# Antibody Fv design review: MSMEG_0570 family protein

Target, a bacterial MSMEG_0570 family protein: MPEMTFTVRWPDGDVEHCYSPSLVVHDHLQVGHRYTVQDFVDRSTAALTIASERVRVRYGFACTSSAATQEQIRRSAAAHAPTDVVEVLRMHPPLPVEVTR

Starting Fv, numbered sequentially along each chain: VH: QITLKESGPTLVKPTQTLTLTCTFSGFSLDAGGLEFSWIRQPPGKALEWLASIWYQGYKFNNPSLKSRLTVTKDTSKNQVVLTMTNMDPVDTATYYCAREVELPGTQTYITVWGQGTLVTVSS VL: DIQMTQSPSSLSTSVGDRVTITCRASQGINSDLAWYQQKPGKAPKLLIYAASRLQSGVASRFSGSGSGTDFTFTISSLQPEDVATYFCQQGLIQPDTFGQGTKLEIK

The two are predicted to dock like this:
């Protein structure tokens, strides 16, 4: 599976880098978008659960990095109100663009 | 334009070790989010997946060949390298490197193939 | 390992004809199937992914259908440039496995 990082700014201005074993996060988050803390947790949990299942089905192992990212986000989110705002600053790499000649 | 090119010997003797290099252009391995695979096609037969490597260095070998295969990457040279030990005439095939991507809403598929290199194993 | 059985192994037909090629998986693979075109001496080219989705830049005369174990690839109206070998690939579980291929020729 291709892998990625997504970078967010928490309500207190803290910037955090998050790992995913799959590009599926692009289906759930958008660069430059702002989400409530609760919506961001819901979206990132949904994406990381799909990412972990893709790894398990295809490669046959439990992706501990996906679980670690979910825990990382849960801990950071606990410092903020659910209605506070999180901004997605970057997702790297972007979705692949298949370039013809 | 994203391109892949295999390089290495075209003739190998039985028992020797094969080393093939895949060189990428039009993108960088440092970009992340990339999975690369080695695939071979014996003359007149189906393609067979050999090995894959993730950007972060996770490696996967076909279980039927696992002890014979090593895959590595060198991100500074935009290269992925396959090493296959104890070559036998049955390993004669065209060897491809391939770039796998996740397409929207789906699992990975091969979107770019190298041109392939024929490797003949004979005395 | 998931075995892919493809039929027919070869097919000869006329320009403008409809072409149908089938792939059967030895166990369910959901819709995780791709179709490739390979011309002699050339690398394969992805045509269809996720069983039915057309890859960017691929002509609309190509299509795919199916789910589970039975899959179909169709060329609605054969063109001279479509002379090639076509094969399927499952990508659900490693190792990825491929059909033997169907050699398509024009009468």
């Amino acid at each position: 599976m291709p892998e990625m990082t997504f970078t967010v700014r928490w309500p207190d201005g803290d910037v955090e880098h998050c790992y995913s074993p799959s590009l599926v996060v692009h289906d759930h988050l958008q660069v430059g978008h702002r989400y409530t803390v609760q919506d961001f947790v819901d979206r990132s949990t949904a994406a990381l659960t799909i990412a972990s299942e893709r790894v398990r089905v295809r490669y046959g192992f439990a992706c501990t990095s996906s679980a670690a990212t979910q825990e990382q986000i849960r801990r950071s989110a606990a410092a903020h109100a659910p209605t506070d705002v999180v901004e997605v600053l970057r997702m790297h790499p972007p979705l692949p663009v298949e370039v013809t000649r | 334009q994203i391109t892949l090119k295999e390089s290495g010997p075209t003739l190998v003797k039985p028992t020797q070790t094969l080393t093939l290099t895949c060189t990428f252009s039009g993108f960088s391995l440092d970009a992340g989010g990339l999975e690369f695979s080695w695939i071979r096609q014996p003359p007149g037969k189906a393609l067979e997946w050999l090995a894959s490597i993730w950007y972060q260095g996770y490696k996967f070998n076909n279980p039927s060949l696992k002890s014979r295969l090593t895959v590595t990457k060198d991100t500074s040279k935009n290269q992925v390298v396959l090493t296959m030990t104890n070559m036998d005439p049955v390993d004669t095939a065209t060897y491809y490197c391939a770039r796998e991507v996740e397409l929207p809403g789906t699992q990975t598929y091969i979107t770019v193939w190298g041109q392939g290199t024929l490797v003949t194993v004979s005395s | 390992d998931i075995q892919m059985t493809q039929s027919p192994s070869s097919l000869s037909t006329s320009v403008g004809d409809r072409v149908t090629i089938t792939c059967r998986a030895s166990q369910g693979i959901n819709s995780d199937l791709a179709w490739y075109q390979q011309k002699p001496g050339k690398a394969p080219k992805l045509l269809i992914y996720a069983a039915s989705r057309l890859q960017s830049g691929v002509a609309s005369r190509f299509s795919g259908s199916g789910s589970g174990t039975d899959f179909t690839f169709t060329i609605s109206s054969l063109q001279p440039e479509d002379v090639a070998t076509y094969f399927c690939q499952q990508g659900l579980i490693q190792p990825d496995t491929f059909g033997q291929g169907t050699k398509l020729e024009i009468k």

All structures and outcomes here came from computational prediction, and none was measured in a laboratory.

## Around target M1, R58 and Y59

The first mutant carried VH E35Q in CDR-H1, where the glutamate had rested against target M1 and hydrogen-bonded to its backbone and to target Y59. Predicted affinity decreased relative to the starting design, so E35 stayed. Glutamine kept both hydrogen bonds but lost the packing, and VH T111 let go of target E98. A negative charge may have better suited the target's amino terminus.

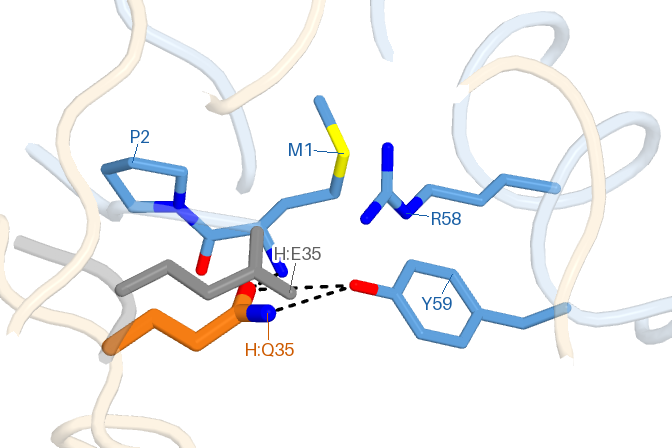
VH E35Q is shown with the old side chain in gray, the new one in orange, and target M1, P2, R58 and Y59 in blue. These views use one predicted model apiece and draw its polar contacts as dashes; some don't hold up in repeat predictions, and the text doesn't count them.

VL G91N replaced a CDR-L3 glycine whose backbone hydrogen-bonded to target R58. It was predicted to stabilize the complex and became the best design so far. Asparagine made the same bond, while hydrogen bonds from VH G33 to target E3 and from VH W54 to target Y59 disappeared. The contacts did not explain the gain.

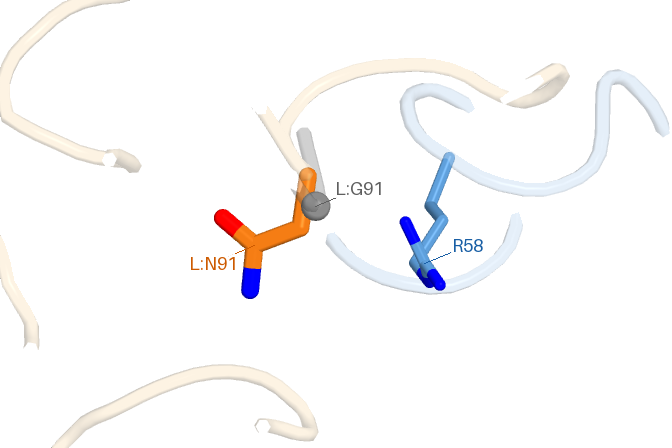
VL G91N is shown beside target R58.

## CDR-H1, CDR-H2 and the base of CDR-H3

VH G33L was paired with VH T111R. G33 in CDR-H1 had grazed target P2, E3, L23 and P93, while T111 in CDR-H3 had lain against target E98 and hydrogen-bonded to it. The pair was expected to hurt binding and was dropped. The pose shifted, with leucine meeting target H92 and P93, arginine approaching target R58, and VH R99 losing its salt bridge to target E98. Either bulk at VH 33 or repulsion between the arginines could have been responsible.

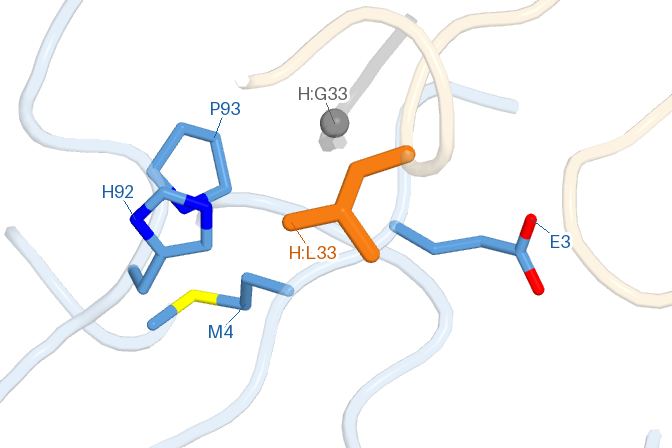
VH G33L is shown with target E3, M4, H92 and P93, the old binder laid onto the new pose.

VH Y55S changed a CDR-H2 tyrosine that had no consistent contact with the target. Predicted affinity fell, and tyrosine was retained. Serine made no lasting contact either, but among other shifts VH E35 lost its bond to target M1. The ring may have acted indirectly by supporting the loop's shape.

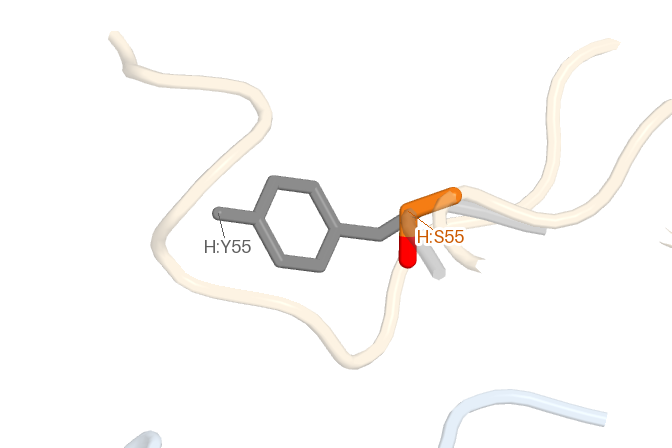
VH Y55S is shown with no target residue near enough to draw.

VH G33T came with VH F60W, changing the same lightly engaged glycine and a CDR-H2 phenylalanine that leaned on target Y59 and F61. This mutant was predicted to destabilize the complex greatly and was set aside. It could not be placed reliably on the target, so its contacts were unknown. Both replacements added bulk, but neither could be blamed individually.

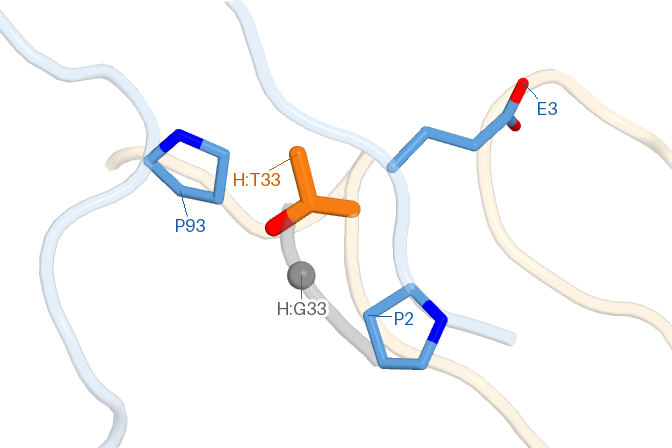
VH G33T is shown with target P2, E3 and P93, the mutant laid onto the earlier design's pose.

## CDR-H3 and CDR-L3 along the target helices

VH L103F and VL L92W replaced two leucines, the first skimming target E98 and V99 and the second resting on target V57. Predicted affinity was essentially unchanged, and neither was kept. Phenylalanine settled against target E98 and V99, while tryptophan stayed on target V57, joined by VL I93. The added aromatic surface apparently offered no net benefit.

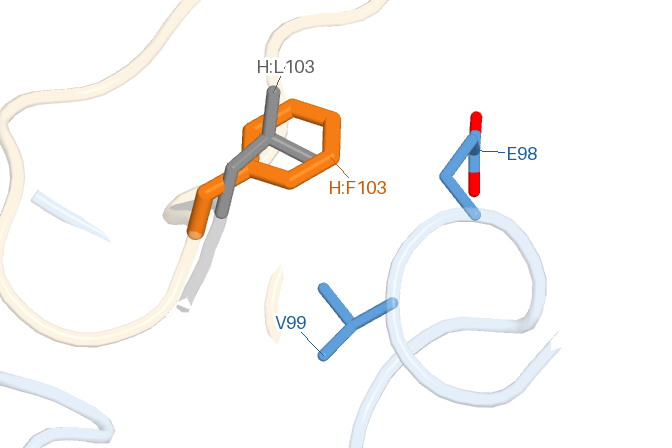
VH L103F is shown beside target E98 and V99.

VH L103Q altered that VH leucine again, together with VL D96G, which replaced an aspartate salt-bridged to target R58. Predicted affinity decreased sharply, and both were discarded. Glutamine only brushed target R54, and glycine had no regular partner. The bridge to target R58 was gone, as was that from VH R99 to target E98. Lost charge pairing was a plausible cause, though the replacements were not separated.

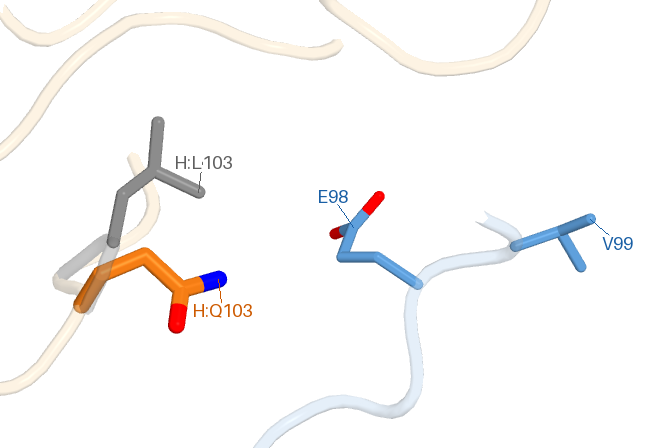
VH L103Q is shown beside target E98 and V99.

## Around target M1, P2 and E3

VH W54F was combined with VH T108L. W54 in CDR-H2 had contacted target M1, E3, V55 and Y59, and T108 in CDR-H3 had touched target M1 and P2. The pair was predicted to be roughly neutral and was not carried forward. Phenylalanine met target M1, P2 and Y59, while leucine kept only target P2. This suggested that the full tryptophan ring was dispensable.

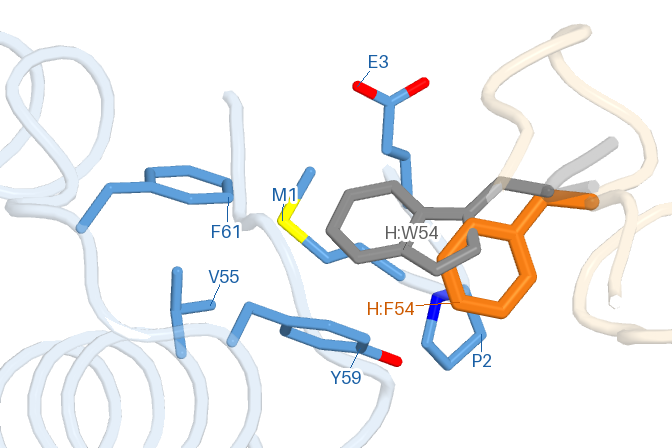
VH W54F is shown among target M1, P2, E3, V55, Y59 and F61.

VH W54T and VH Y58R replaced that tryptophan and a nearby CDR-H2 tyrosine that lay against target F61. Predicted affinity increased, and both joined VL G91N in the best design so far. Threonine only skirted target M1 and P2, but the new arginine formed a salt bridge with target E3. VH Y55 now engaged target P2 and the backbone of target E3, and VH L34 reached target P96. These gains seemed to outweigh losses that included the bridge from VH E100 to target R58. The smaller residue may have let the loop settle while arginine supplied a complementary charge, but neither was tested alone.

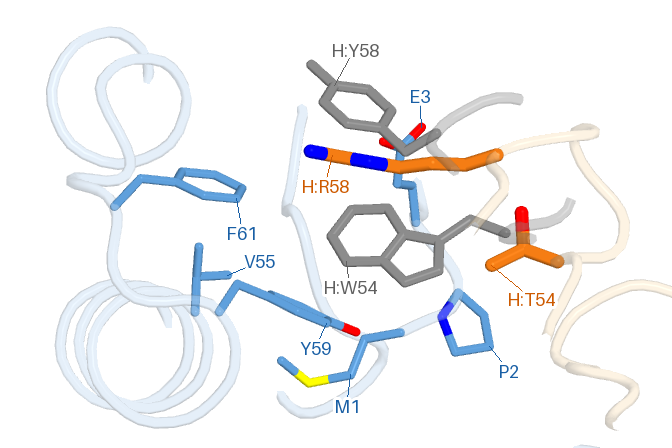
VH W54T and VH Y58R are shown among target M1, P2, E3, V55, Y59 and F61.

VH G33E changed the CDR-H1 glycine, now in faint contact with target P2, L23, P93 and P96. It was expected to hurt binding badly, so glycine remained. Glutamate pressed against target P2, while VH Y55 and L34 lost the contacts just described. Since every mutant with a side chain at VH 33 fared worse, this spot probably needed glycine's small size or backbone flexibility, although only glutamate was tried alone.

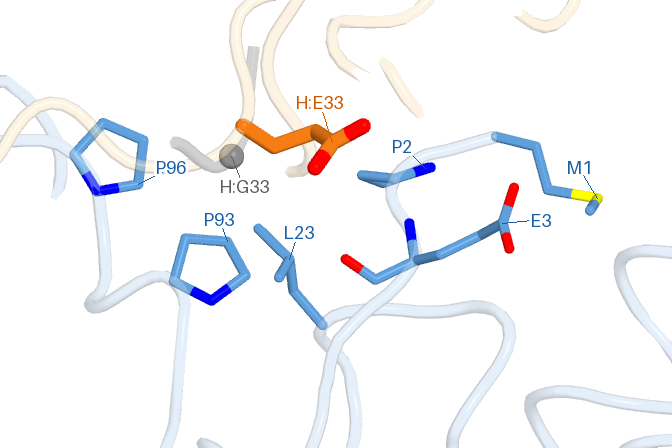
VH G33E is shown among target M1, P2, E3, L23, P93 and P96.

## Loop contacts at target E3, D27, R54 and R58

VH G105Y replaced a CDR-H3 glycine whose backbone hydrogen-bonded to target D27 and R54. The predicted stability of the complex hardly moved, and the replacement was not adopted. Tyrosine preserved both bonds and added packing against target D27. The position likely tolerated a ring because its main contacts ran through the backbone.

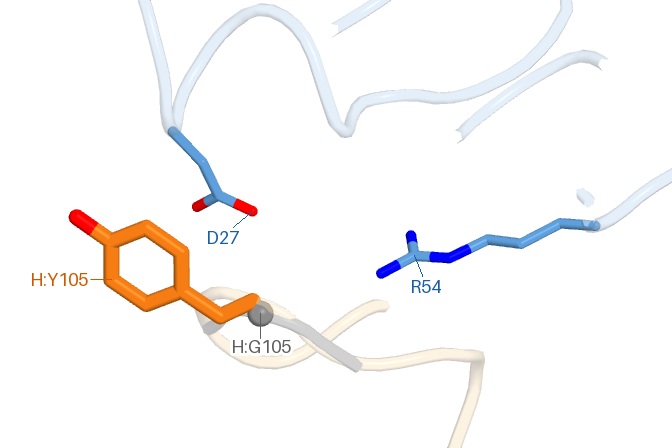
VH G105Y is shown beside target D27 and R54.

In CDR-H2, VH Q56H replaced a glutamine that sat against target E3 and hydrogen-bonded to its backbone. It was predicted to destabilize the complex and was dropped. Histidine kept the packing without the bond, and VH Y55 lost its hold on target P2, E3 and P93. The more rigid side chain perhaps could not reproduce glutamine's bonding geometry.

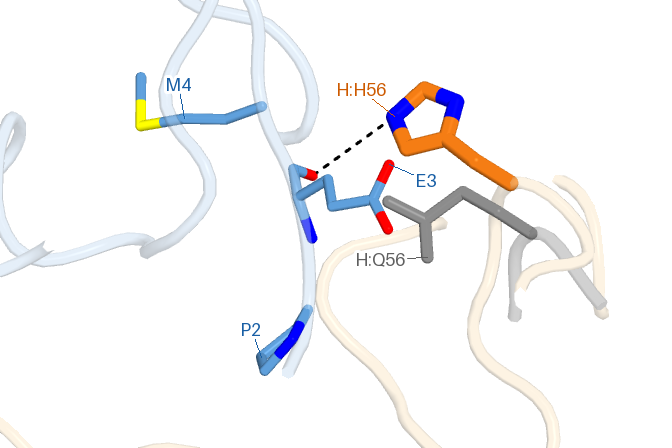
VH Q56H is shown beside target P2, E3 and M4.

VH T54M was paired with VL Q94W. The threonine had grazed target M1 and P2, while the CDR-L3 glutamine had lain along target R58 and Y59, sharing a backbone hydrogen bond with the former. Predicted affinity dropped steeply, and neither was kept. Tryptophan retained glutamine's contacts and methionine pressed on target M1, but VH Y55 disengaged from target P2 and E3. Renewed bulk at VH 54 might have displaced the loop from its new position, though the VL replacement could also have contributed.

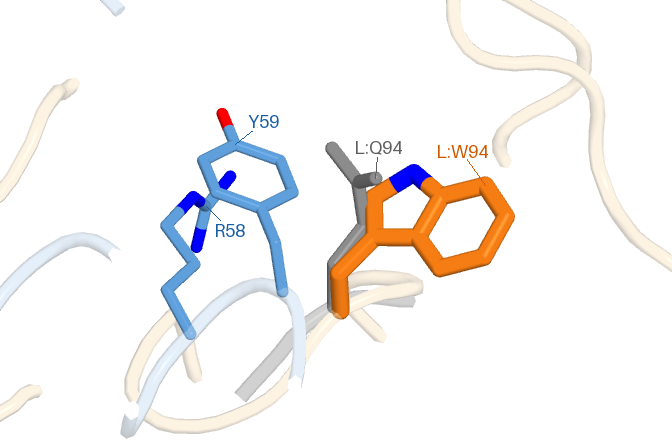
VL Q94W is shown beside target R58 and Y59.

VH T106D changed a CDR-H3 threonine whose backbone hydrogen-bonded to target R54. The replacement was expected to hurt, and threonine stayed. Aspartate kept that bond but formed no salt bridge with the arginine. The unchanged contacts left the decline unexplained.

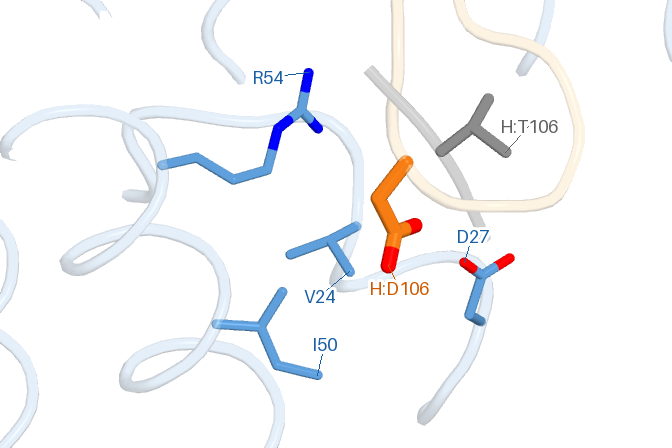
VH T106D is shown among target V24, D27, I50 and R54.

## CDR-H1 near target P96

VH L34M replaced a leucine that rested on target P96. It was expected to help binding and was added to the best design so far. Methionine only brushed target P2, while VH E102 gained packing against target S22 and VH Q56 lost its packing against target E3. The contacts offered no clear reason, though a more flexible side chain may have let neighboring loops adjust.

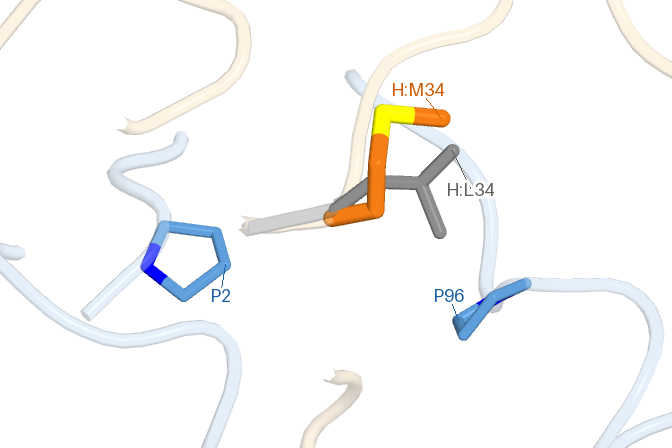
VH L34M is shown beside target P2 and P96.

## The whole interface

The best design overall combined VH L34M, W54T and Y58R with VL G91N. Its predicted affinity was far higher than that of the starting design, and its interface was modelled with confidence.

Final Fv: VH: QITLKESGPTLVKPTQTLTLTCTFSGFSLDAGGMEFSWIRQPPGKALEWLASITYQGRKFNNPSLKSRLTVTKDTSKNQVVLTMTNMDPVDTATYYCAREVELPGTQTYITVWGQGTLVTVSS VL: DIQMTQSPSSLSTSVGDRVTITCRASQGINSDLAWYQQKPGKAPKLLIYAASRLQSGVASRFSGSGSGTDFTFTISSLQPEDVATYFCQQNLIQPDTFGQGTKLEIK

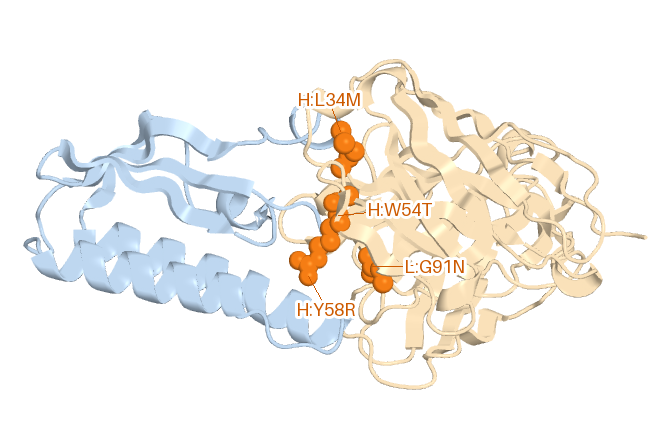
The final complex is shown with the target in pale blue, the binder in pale orange, and side chains that differ from the start as orange spheres.

The predictions favored a binder that matched the target's charges. Acidic VH E102 and VL D96 paired with target R54 and R58, respectively, and basic VH R58 and R99 with target E3 and E98. VH E102 also hydrogen-bonded to target S22 and L23, though neither it nor VH R99 was varied. At target M1, glutamate was preferred to glutamine for VH 35.

Around those charges, the predictions favored tyrosine at VH 55 against target P2, E3 and P93, glutamine at VH 56, and a small threonine at VH 54 when accompanied by arginine at VH 58. Nonpolar VH F60, VH V101 and VL L92 covered target Y59, P96 and V57, respectively. Backbone hydrogen bonds tied VH 105 and 106 to target R54, and VL 91 and 94 to target R58. Methionine at VH 34 and asparagine at VL 91 were preferred for reasons the contacts did not reveal.

The predictions argued against a side chain at VH 33 and aspartate at VH 106. Less certainly, because the evidence came from paired replacements, they disfavored arginine at VH 111, removal of the acid at VL 96, tryptophan at VH 60, and methionine at VH 54 alongside tryptophan at VL 94. Added rings at VH 103, VH 105 and VL 92 were tolerated but brought no predicted gain.